Designing a nanobody against a bacterial DUF924 protein

A phenylalanine, with an arginine beside it on the same helix, marks a largely helical patch of the target, a bacterial DUF924 domain-containing protein.

Target sequence: MTYQDILDFWFMGLDPDQHSPSKEQMGKWFRGGPELDQILRDDYSGTLEKAKSGELDAWAQTPEGLGALIIVLDQFPRNIFRGKPEAFSYDPIALKWAKHGIQNGFSLKVHPLLTTFMYLPLEHSESLEDQELCVKLMRELCEKANPDARETYEGFVDYAVKHHEIIAEFGRFPHRNHILGRENTPAETEFLKRDDVHFGQKVSTSR

Starting nanobody: QVQLQESGGGLVQPGGSLRLSCAASGTISRIFLMGWYRQAPGKERELVASIFSFGITFYAESVEGRFTISRDNVKNTLYLQMNSLKPEDTAMYYCRDVFGSSWGQGTQVTVSS

Predicted complex (target, then binder):
């Protein structure tokens, strides 16, 4: 398994001249489904454990390799462990690598769609400071975007702003509380009654 | 948080058509993924159509080829054009930010012979 294999799988081809994501890419990334979850479970669980153990740290020596490592650590658990605490347990490692790529400039040396995924560990963080940095970076990416893709990157900004608003209000993601065995505050209970915001990690209502 | 109001439901015969509207409050076109959901009596809500802010659309298999989701950024409105309606399309229809969680009152669609 090479980091190029991860990029080929996740992007299904990423042409340097491509500005906007394809319908197939957006469907894979934001709609997903049980079939994608099963493919990742069957074929990529071993790669995820190698990424966690540090066995794939050499991928971080290149901008694209770092991008692949971040996707494995940040995205694959959300499919493999959907609705389980393990979906979030790789986030600290993914966040460390995301900050590394920002600090060393690697996150801006790849296709902007890959840059977007390299920022997502910040969006998933329950730190207000990380959320503020994510919004800032997504806006900067949008400002640089090709005009043909501008609406796409505006959408990514809006998605980041929504995550930021939740952390600014509650200091954590209330939709994770049930999965993680965390008790809701009264404010979070009220929020969850009106706003079932799960970002693809919806908890089963049957216990 | 954008407020969304559904309208355009009604009683229609099988094979008929309806166009549902979803008027948005606040700043238009900032919702990353909008959708139409439906809930039939005794069933769970299901997402039947969705549209990204940049125009890419998806449909549930049960409505593909019959329903068309669209948006009008000038009018700040999401639409669901429903053609070739069947009795099994009878449900309360809701529009929503797919990643939001607030539900409006909905608009009832009843397809009966």
């Amino acid at each position: 398994m090479t980091y190029q294999d991860i990029l080929d799988f996740w992007f299904m081809g990423l042409d340097p001249d491509q500005h906007s994501p394809s319908k197939e890419q957006m469907g894979k990334w934001f709609r997903g489904g049980p079939e994608l979850d099963q493919i990742l479970r069957d074929d990529y669980s071993g790669t995820l454990e190698k990424a966690k153990s540090g066995e794939l740290d050499a991928w971080a020596q290149t901008p694209e390799g770092l991008g692949a490592l971040i996707i494995v650590l940040d995205q694959f658990p959300r499919n493999i462990f959907r609705g389980k605490p393990e979906a979030f347990s790789y986030d600290p490692i993914a966040l460390k690598w995301a900050k590394h790529g920002i600090q060393n400039g690697f996150s801006l040396k790849v296709h902007p769609l890959l840059t977007t995924f390299m920022y997502l560990p910040l969006e998933h963080s329950e730190s207000l400071e990380d959320q503020e940095l994510c919004v800032k970076l997504m806006r900067e990416l949008c400002e640089k975007a090709n005009p043909d893709a501008r609406e796409t990157y505006e959408g990514f900004v809006d998605y980041a702003v929504k995550h930021h608003e939740i952390i600014a209000e509650f200091g954590r993601f209330p939709h994770r509380n049930h999965i993680l065995g965390r008790e809701n505050t009264p404010a979070e209970t009220e929020f969850l009654k009106r706003d079932d915001v799960h970002f693809g990690q919806k908890v089963s209502t049957s216990r | 948080q954008v407020q969304l109001q559904e309208s355009g439901g009604g009683l229609v015969q099988p094979g008929g058509s309806l166009r549902l509207s979803c008027a948005a409050s606040g700043t238009i076109s900032r919702i990353f993924l909008m959708g139409w959901y439906r809930q039939a009596p005794g069933k769970e809500r299901e997402l039947v159509a969705s549209i990204f802010s940049f125009g890419i659309t998806f449909y549930a298999e049960s409505v593909e080829g019959r329903f068309t989701i669209s948006r009008d950024n000038v009018k700040n409105t999401l639409y669901l054009q429903m053609n070739s309606l069947k009795p099994e399309d009878t449900a309360m229809y809701y529009c929503r930010d797919v990643f939001g969680s607030s539900w409006g009152q909905g608009t009832q669609v009843t397809v009966s012979s």

Numbering runs sequentially along each chain, without an antibody scheme. All structures and binding effects here are computed, and none has been tested experimentally. Each step mutates the running best binder, initially the starting nanobody, which cannot be placed reliably on the target.

Step 1. What happens on changing serine 50 to isoleucine and serine 53 to arginine in CDR2?

Prediction: The variant is predicted to bind worse. Neither design has a dependable pose to explain why, and the start is retained.

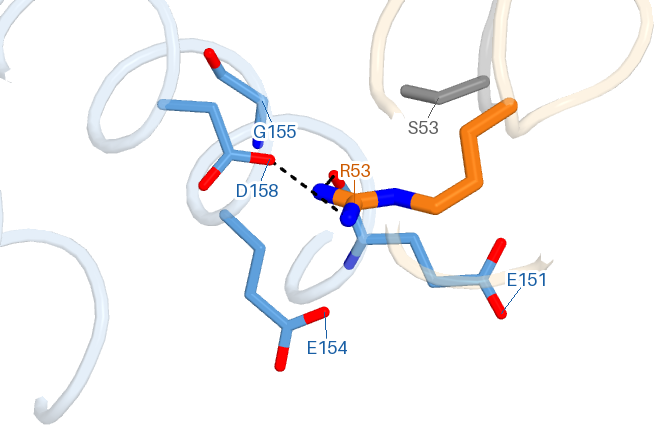
Serine 53 to arginine near target Glu151, Glu154 and Asp158, with the old side chain gray, the new orange and target residues blue. The close-ups each come from a single predicted structure, whose polar contacts are dashed; a bond that most other predictions lack is treated as absent in the text.

Step 2. What about serine 50 to tryptophan, with phenylalanine 99 to tyrosine in CDR3?

Prediction: This design is predicted to bind far better, and both mutations are kept. A defined pose appears, with binder Trp50 against target Phe30 and Arg31, and binder Tyr99 against target Tyr159, Lys162 and Phe199. Either ring could be anchoring it.

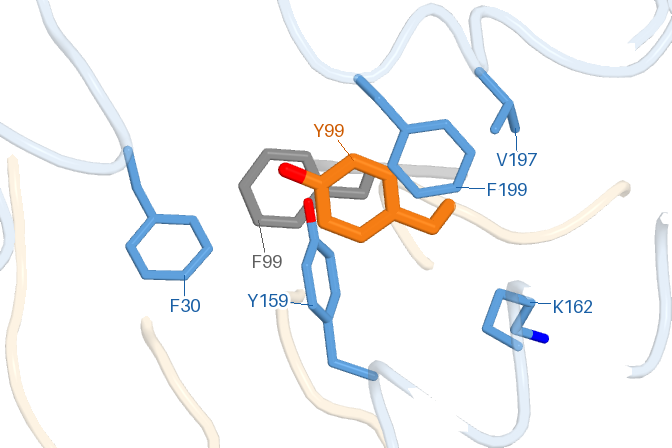
Phenylalanine 99 to tyrosine near target Tyr159, Lys162 and Phe199.

Step 3. How does arginine 30 to glycine in CDR1 fare?

Prediction: Predicted to bind far better, it becomes the running best. The arginine's salt bridge to target Asp158 goes, as does some packing elsewhere. However, binder Phe32 gains packing and a backbone hydrogen bond with Asp158, and binder Ser53 bonds to target Glu151's backbone. Removing a long side chain may let the loops seat better.

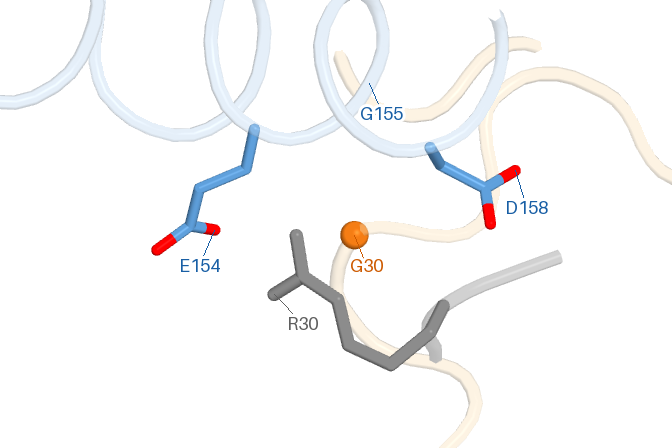
Arginine 30 to glycine near target Glu154, Gly155 and Asp158.

Step 4. What follows from leucine 33 to glutamate in CDR1 and phenylalanine 54 to asparagine in CDR2?

Prediction: The pair is predicted to bind far worse and is dropped. The pose becomes uncertain. Binder Leu33 had no lasting contact, whereas Phe54 lay against target Pro21, Met26 and Thr152, a largely nonpolar surface that asparagine probably covers poorly.

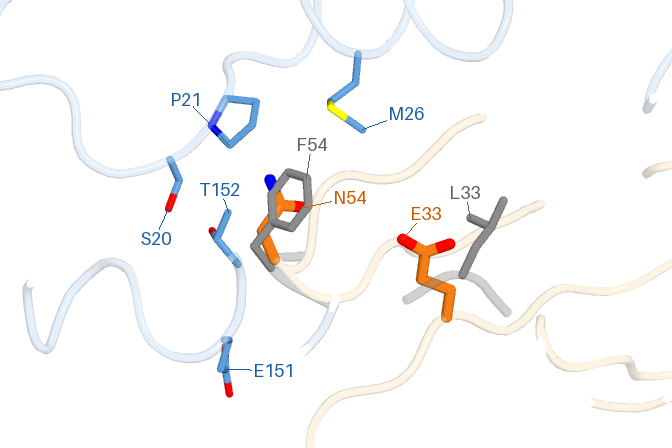
Phenylalanine 54 to asparagine and leucine 33 to glutamate, overlaid on the earlier pose, with target Pro21, Met26 and Thr152.

Step 5. What if phenylalanine 54 to asparagine comes with phenylalanine 32 to leucine in CDR1?

Prediction: Modeled binding is far worse, and neither is kept. Binder Phe32 had spanned target Met26, Phe30, Gly155, Phe156, Asp158 and Tyr159. With two rings removed, the loss of a reliable pose cannot be assigned to either.

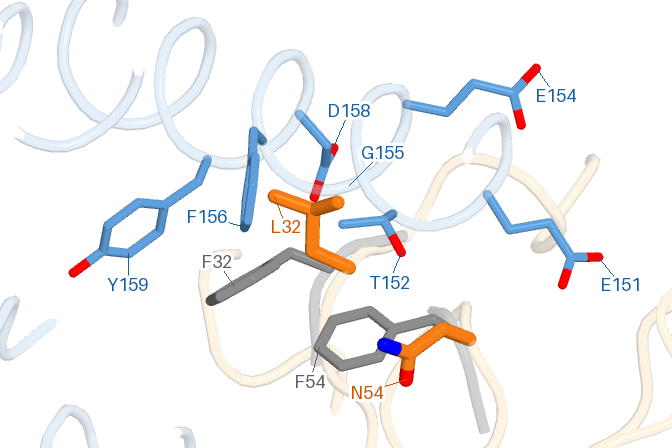
Phenylalanine 32 to leucine and phenylalanine 54 to asparagine, overlaid on the earlier pose, with target Thr152, Phe156 and Tyr159.

Step 6. How do phenylalanine 58 to isoleucine in CDR2 and tyrosine 99 to phenylalanine compare with the running best?

Prediction: The variant is predicted to bind worse and is set aside. Binder Phe58 covered target Lys23, Met26, Gly27 and Arg31; isoleucine reaches only Arg31, and binder Thr57 loses its backbone hydrogen bond to target Lys23. Binder position 99 gains packing, so the smaller side chain at 58 seems the likelier cause.

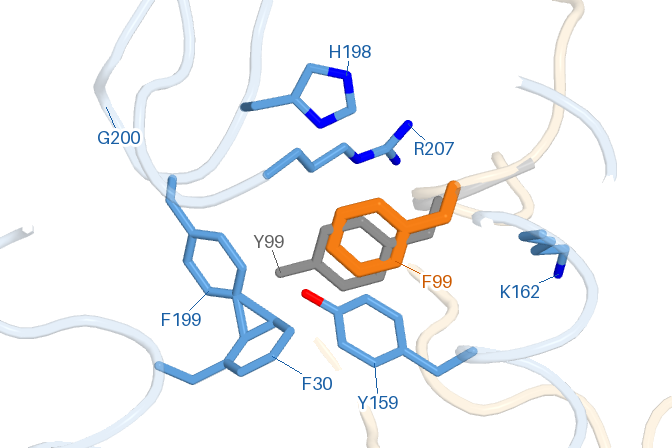
Tyrosine 99 to phenylalanine near target Phe30, Tyr159, Lys162 and Phe199.

Step 7. What does phenylalanine 32 to leucine do alone?

Prediction: It is predicted to bind far worse and is rejected. This mutation suffices to unsettle the pose. Leucine is hydrophobic, but perhaps too short and branched to replace a ring lying between target Phe30 and Tyr159.

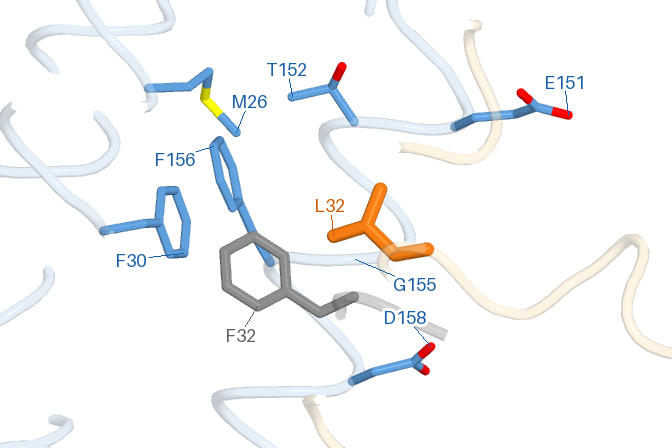
Phenylalanine 32 to leucine near target Met26, Phe30 and Phe156.

Step 8. And phenylalanine 32 to methionine, with glycine 100 to proline in CDR3?

Prediction: Expected binding is about the same, so the running best stands. Methionine keeps the ring's contacts except target Met26, suggesting that a longer, flexible chain fits where leucine does not. Proline adds packing against target Lys162 and Phe191, which could mask a cost.

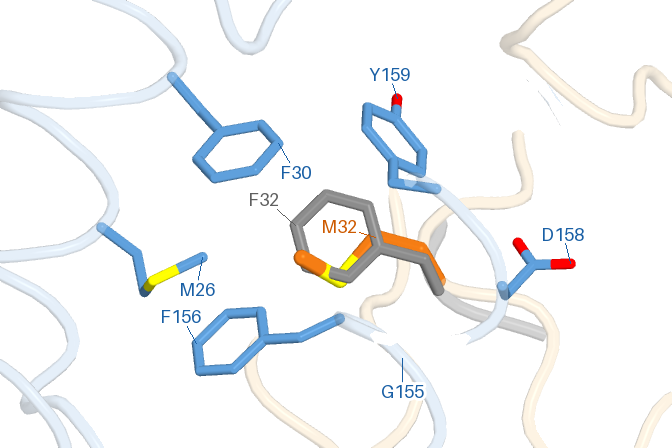
Phenylalanine 32 to methionine near target Phe30, Phe156, Asp158 and Tyr159.

Step 9. What if glycine 100 to proline accompanies aspartate 97 to serine, also in CDR3?

Prediction: This combination is predicted to bind far worse and is discarded. No clear pose remains. Binder Asp97 formed a salt bridge with target Lys162, despite the like charge of target Asp158 nearby. Since proline was tolerated in step 8, losing that bridge is the more plausible cause.

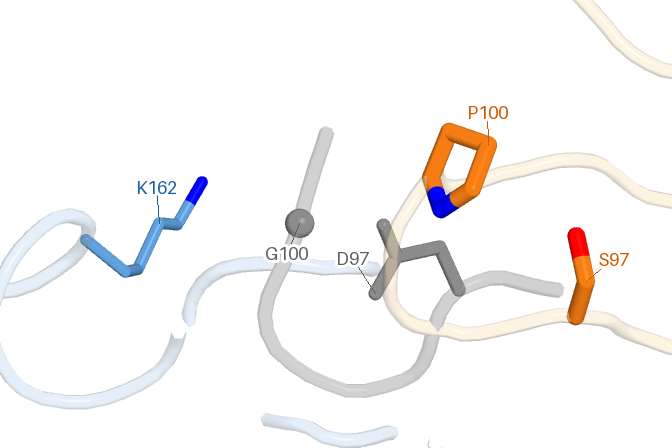
Aspartate 97 to serine and glycine 100 to proline near target Lys162.

Step 10. What comes of leucine 33 to glutamate with tryptophan 50 to serine?

Prediction: The design is predicted to bind better, and both mutations carry forward. Binder Trp50 was by now only grazing target Phe30 and Arg31. The new Glu33 forms a salt bridge with that arginine and Ser50 hydrogen-bonds to it, apparently suiting its charged tip. This also points toward the asparagine as the problem in step 4.

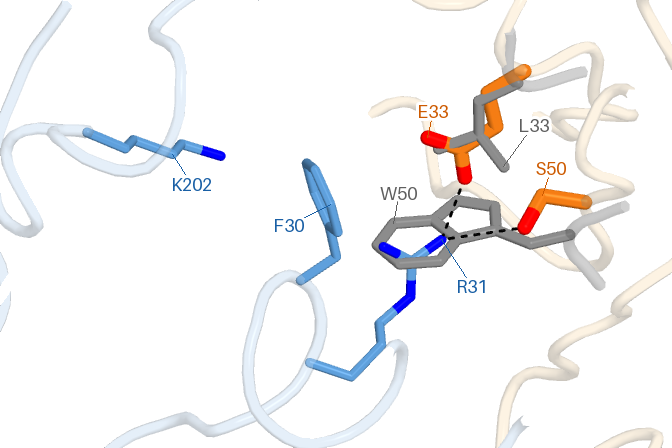
Tryptophan 50 to serine and leucine 33 to glutamate near target Phe30 and Arg31.

Step 11. How does glutamate 33 to leucine fare alongside tyrosine 99 to asparagine?

Prediction: Binding is predicted to be far worse, so both are dropped. The pose is unresolved without the bridge to target Arg31 and the ring against target Tyr159, Lys162 and Phe199. Both losses may contribute.

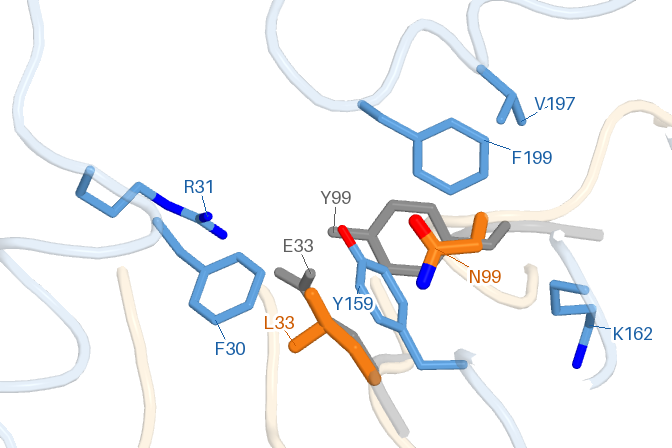
Tyrosine 99 to asparagine and glutamate 33 to leucine, overlaid on the earlier pose, with target Arg31, Tyr159 and Phe199.

Step 12. What is the effect of glycine 100 to tyrosine?

Prediction: Modeled binding is essentially unchanged, and glycine stays. It only brushes target Lys162 and Asp195, while tyrosine finds no consistent partner, so the position appears peripheral.

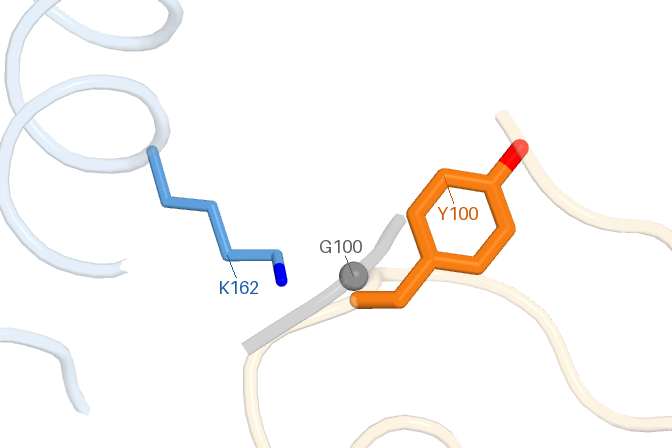
Glycine 100 to tyrosine near target Lys162.

Step 13. What about glycine 30 to phenylalanine with phenylalanine 54 to isoleucine?

Prediction: Predicted to bind far worse, the pair is not kept. Binder position 30 makes the same faint contacts as before. Isoleucine loses target Ser20 and Met26 and gains Glu151, while binder Phe32 picks up target Met26. These modest shifts do not explain so large a drop.

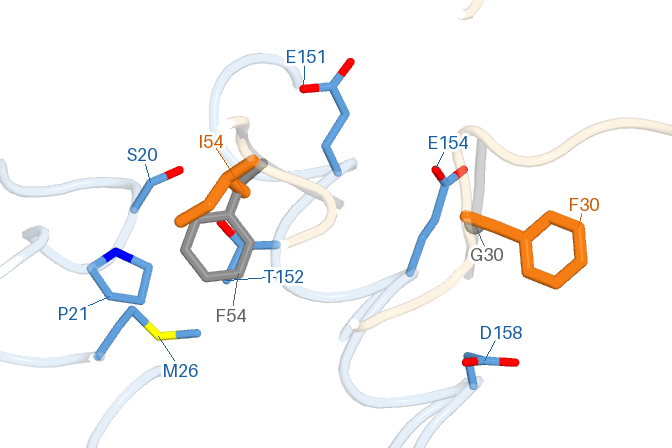
Phenylalanine 54 to isoleucine and glycine 30 to phenylalanine near target Pro21, Met26 and Asp158.

Step 14. What follows from isoleucine 31 to glutamate in CDR1 and phenylalanine 52 to tyrosine in CDR2?

Prediction: The variant is predicted to bind far worse and is discarded. Its placement becomes unreliable. Glutamate may be repelled by target Asp158, which the isoleucine lightly touched, or tyrosine's hydroxyl may fit poorly where the phenylalanine met target Met26 and Phe30.

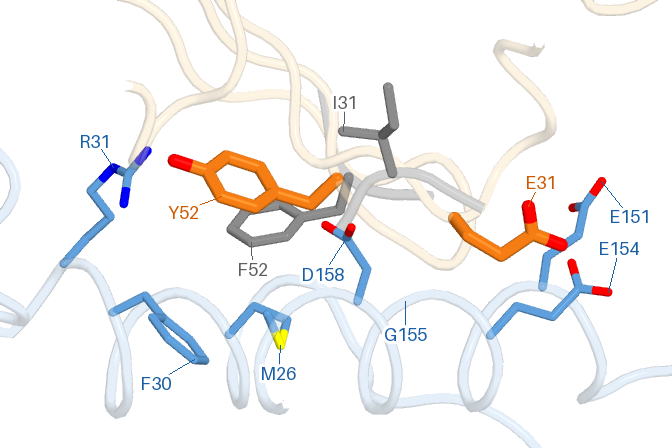
Phenylalanine 52 to tyrosine and isoleucine 31 to glutamate, overlaid on the earlier pose, with target Met26, Phe30 and Asp158.

Step 15. What happens with glutamate 33 to tyrosine and, in CDR3, arginine 96 to alanine?

Prediction: The result is predicted to bind far worse, leaving the running best in place. Tyrosine still touches and hydrogen-bonds to target Arg31, but the salt bridges to target Arg31 and Asp195 both vanish. The pose shifts, and binder Phe32 and Ser53 lose their hydrogen bonds. New contacts elsewhere apparently cannot compensate.

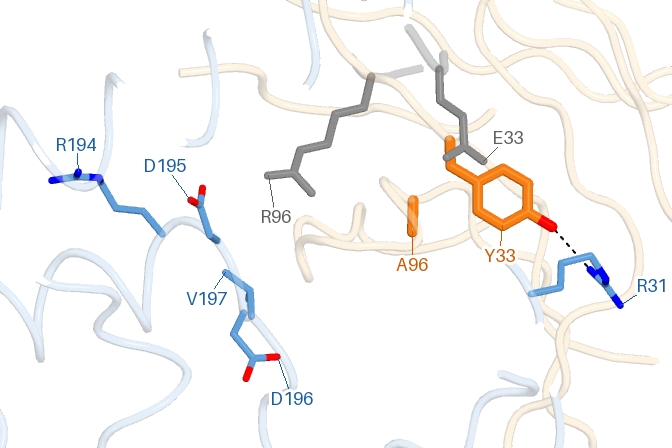
Glutamate 33 to tyrosine and arginine 96 to alanine near target Arg31 and Asp195.

The overall best comes from step 10. It differs from the start at Gly30, Glu33 and Tyr99 and is predicted to bind far better, with a confidently modeled interface.

Final nanobody: QVQLQESGGGLVQPGGSLRLSCAASGTISGIFEMGWYRQAPGKERELVASIFSFGITFYAESVEGRFTISRDNVKNTLYLQMNSLKPEDTAMYYCRDVYGSSWGQGTQVTVSS

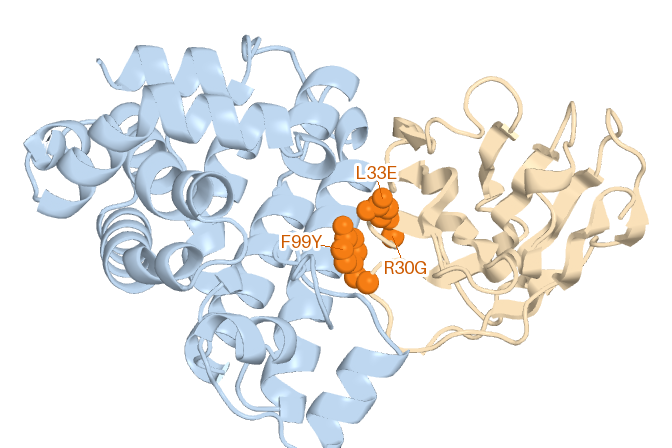
The final complex, with the target pale blue, the binder pale orange and side chains that differ from the start as orange spheres.

The predictions favor broad hydrophobic coverage around target Met26, Phe30 and Tyr159, supplied by binder Phe32, Phe52, Phe54, Phe58 and Tyr99, with methionine a possible alternative at 32. They also favor complementary charges around that core: binder Glu33, supported by Ser50, for target Arg31; binder Arg96 for target Asp195; and binder Asp97 for target Lys162. Glycine is preferred to arginine at binder position 30.

The clearest thing to avoid in the binder is leucine at 32. Paired mutations also argue, less directly, against replacing the rings at 54, 58 or 99 with smaller side chains, removing those salt bridges, or combining an acid at 31 with a hydroxyl at 52.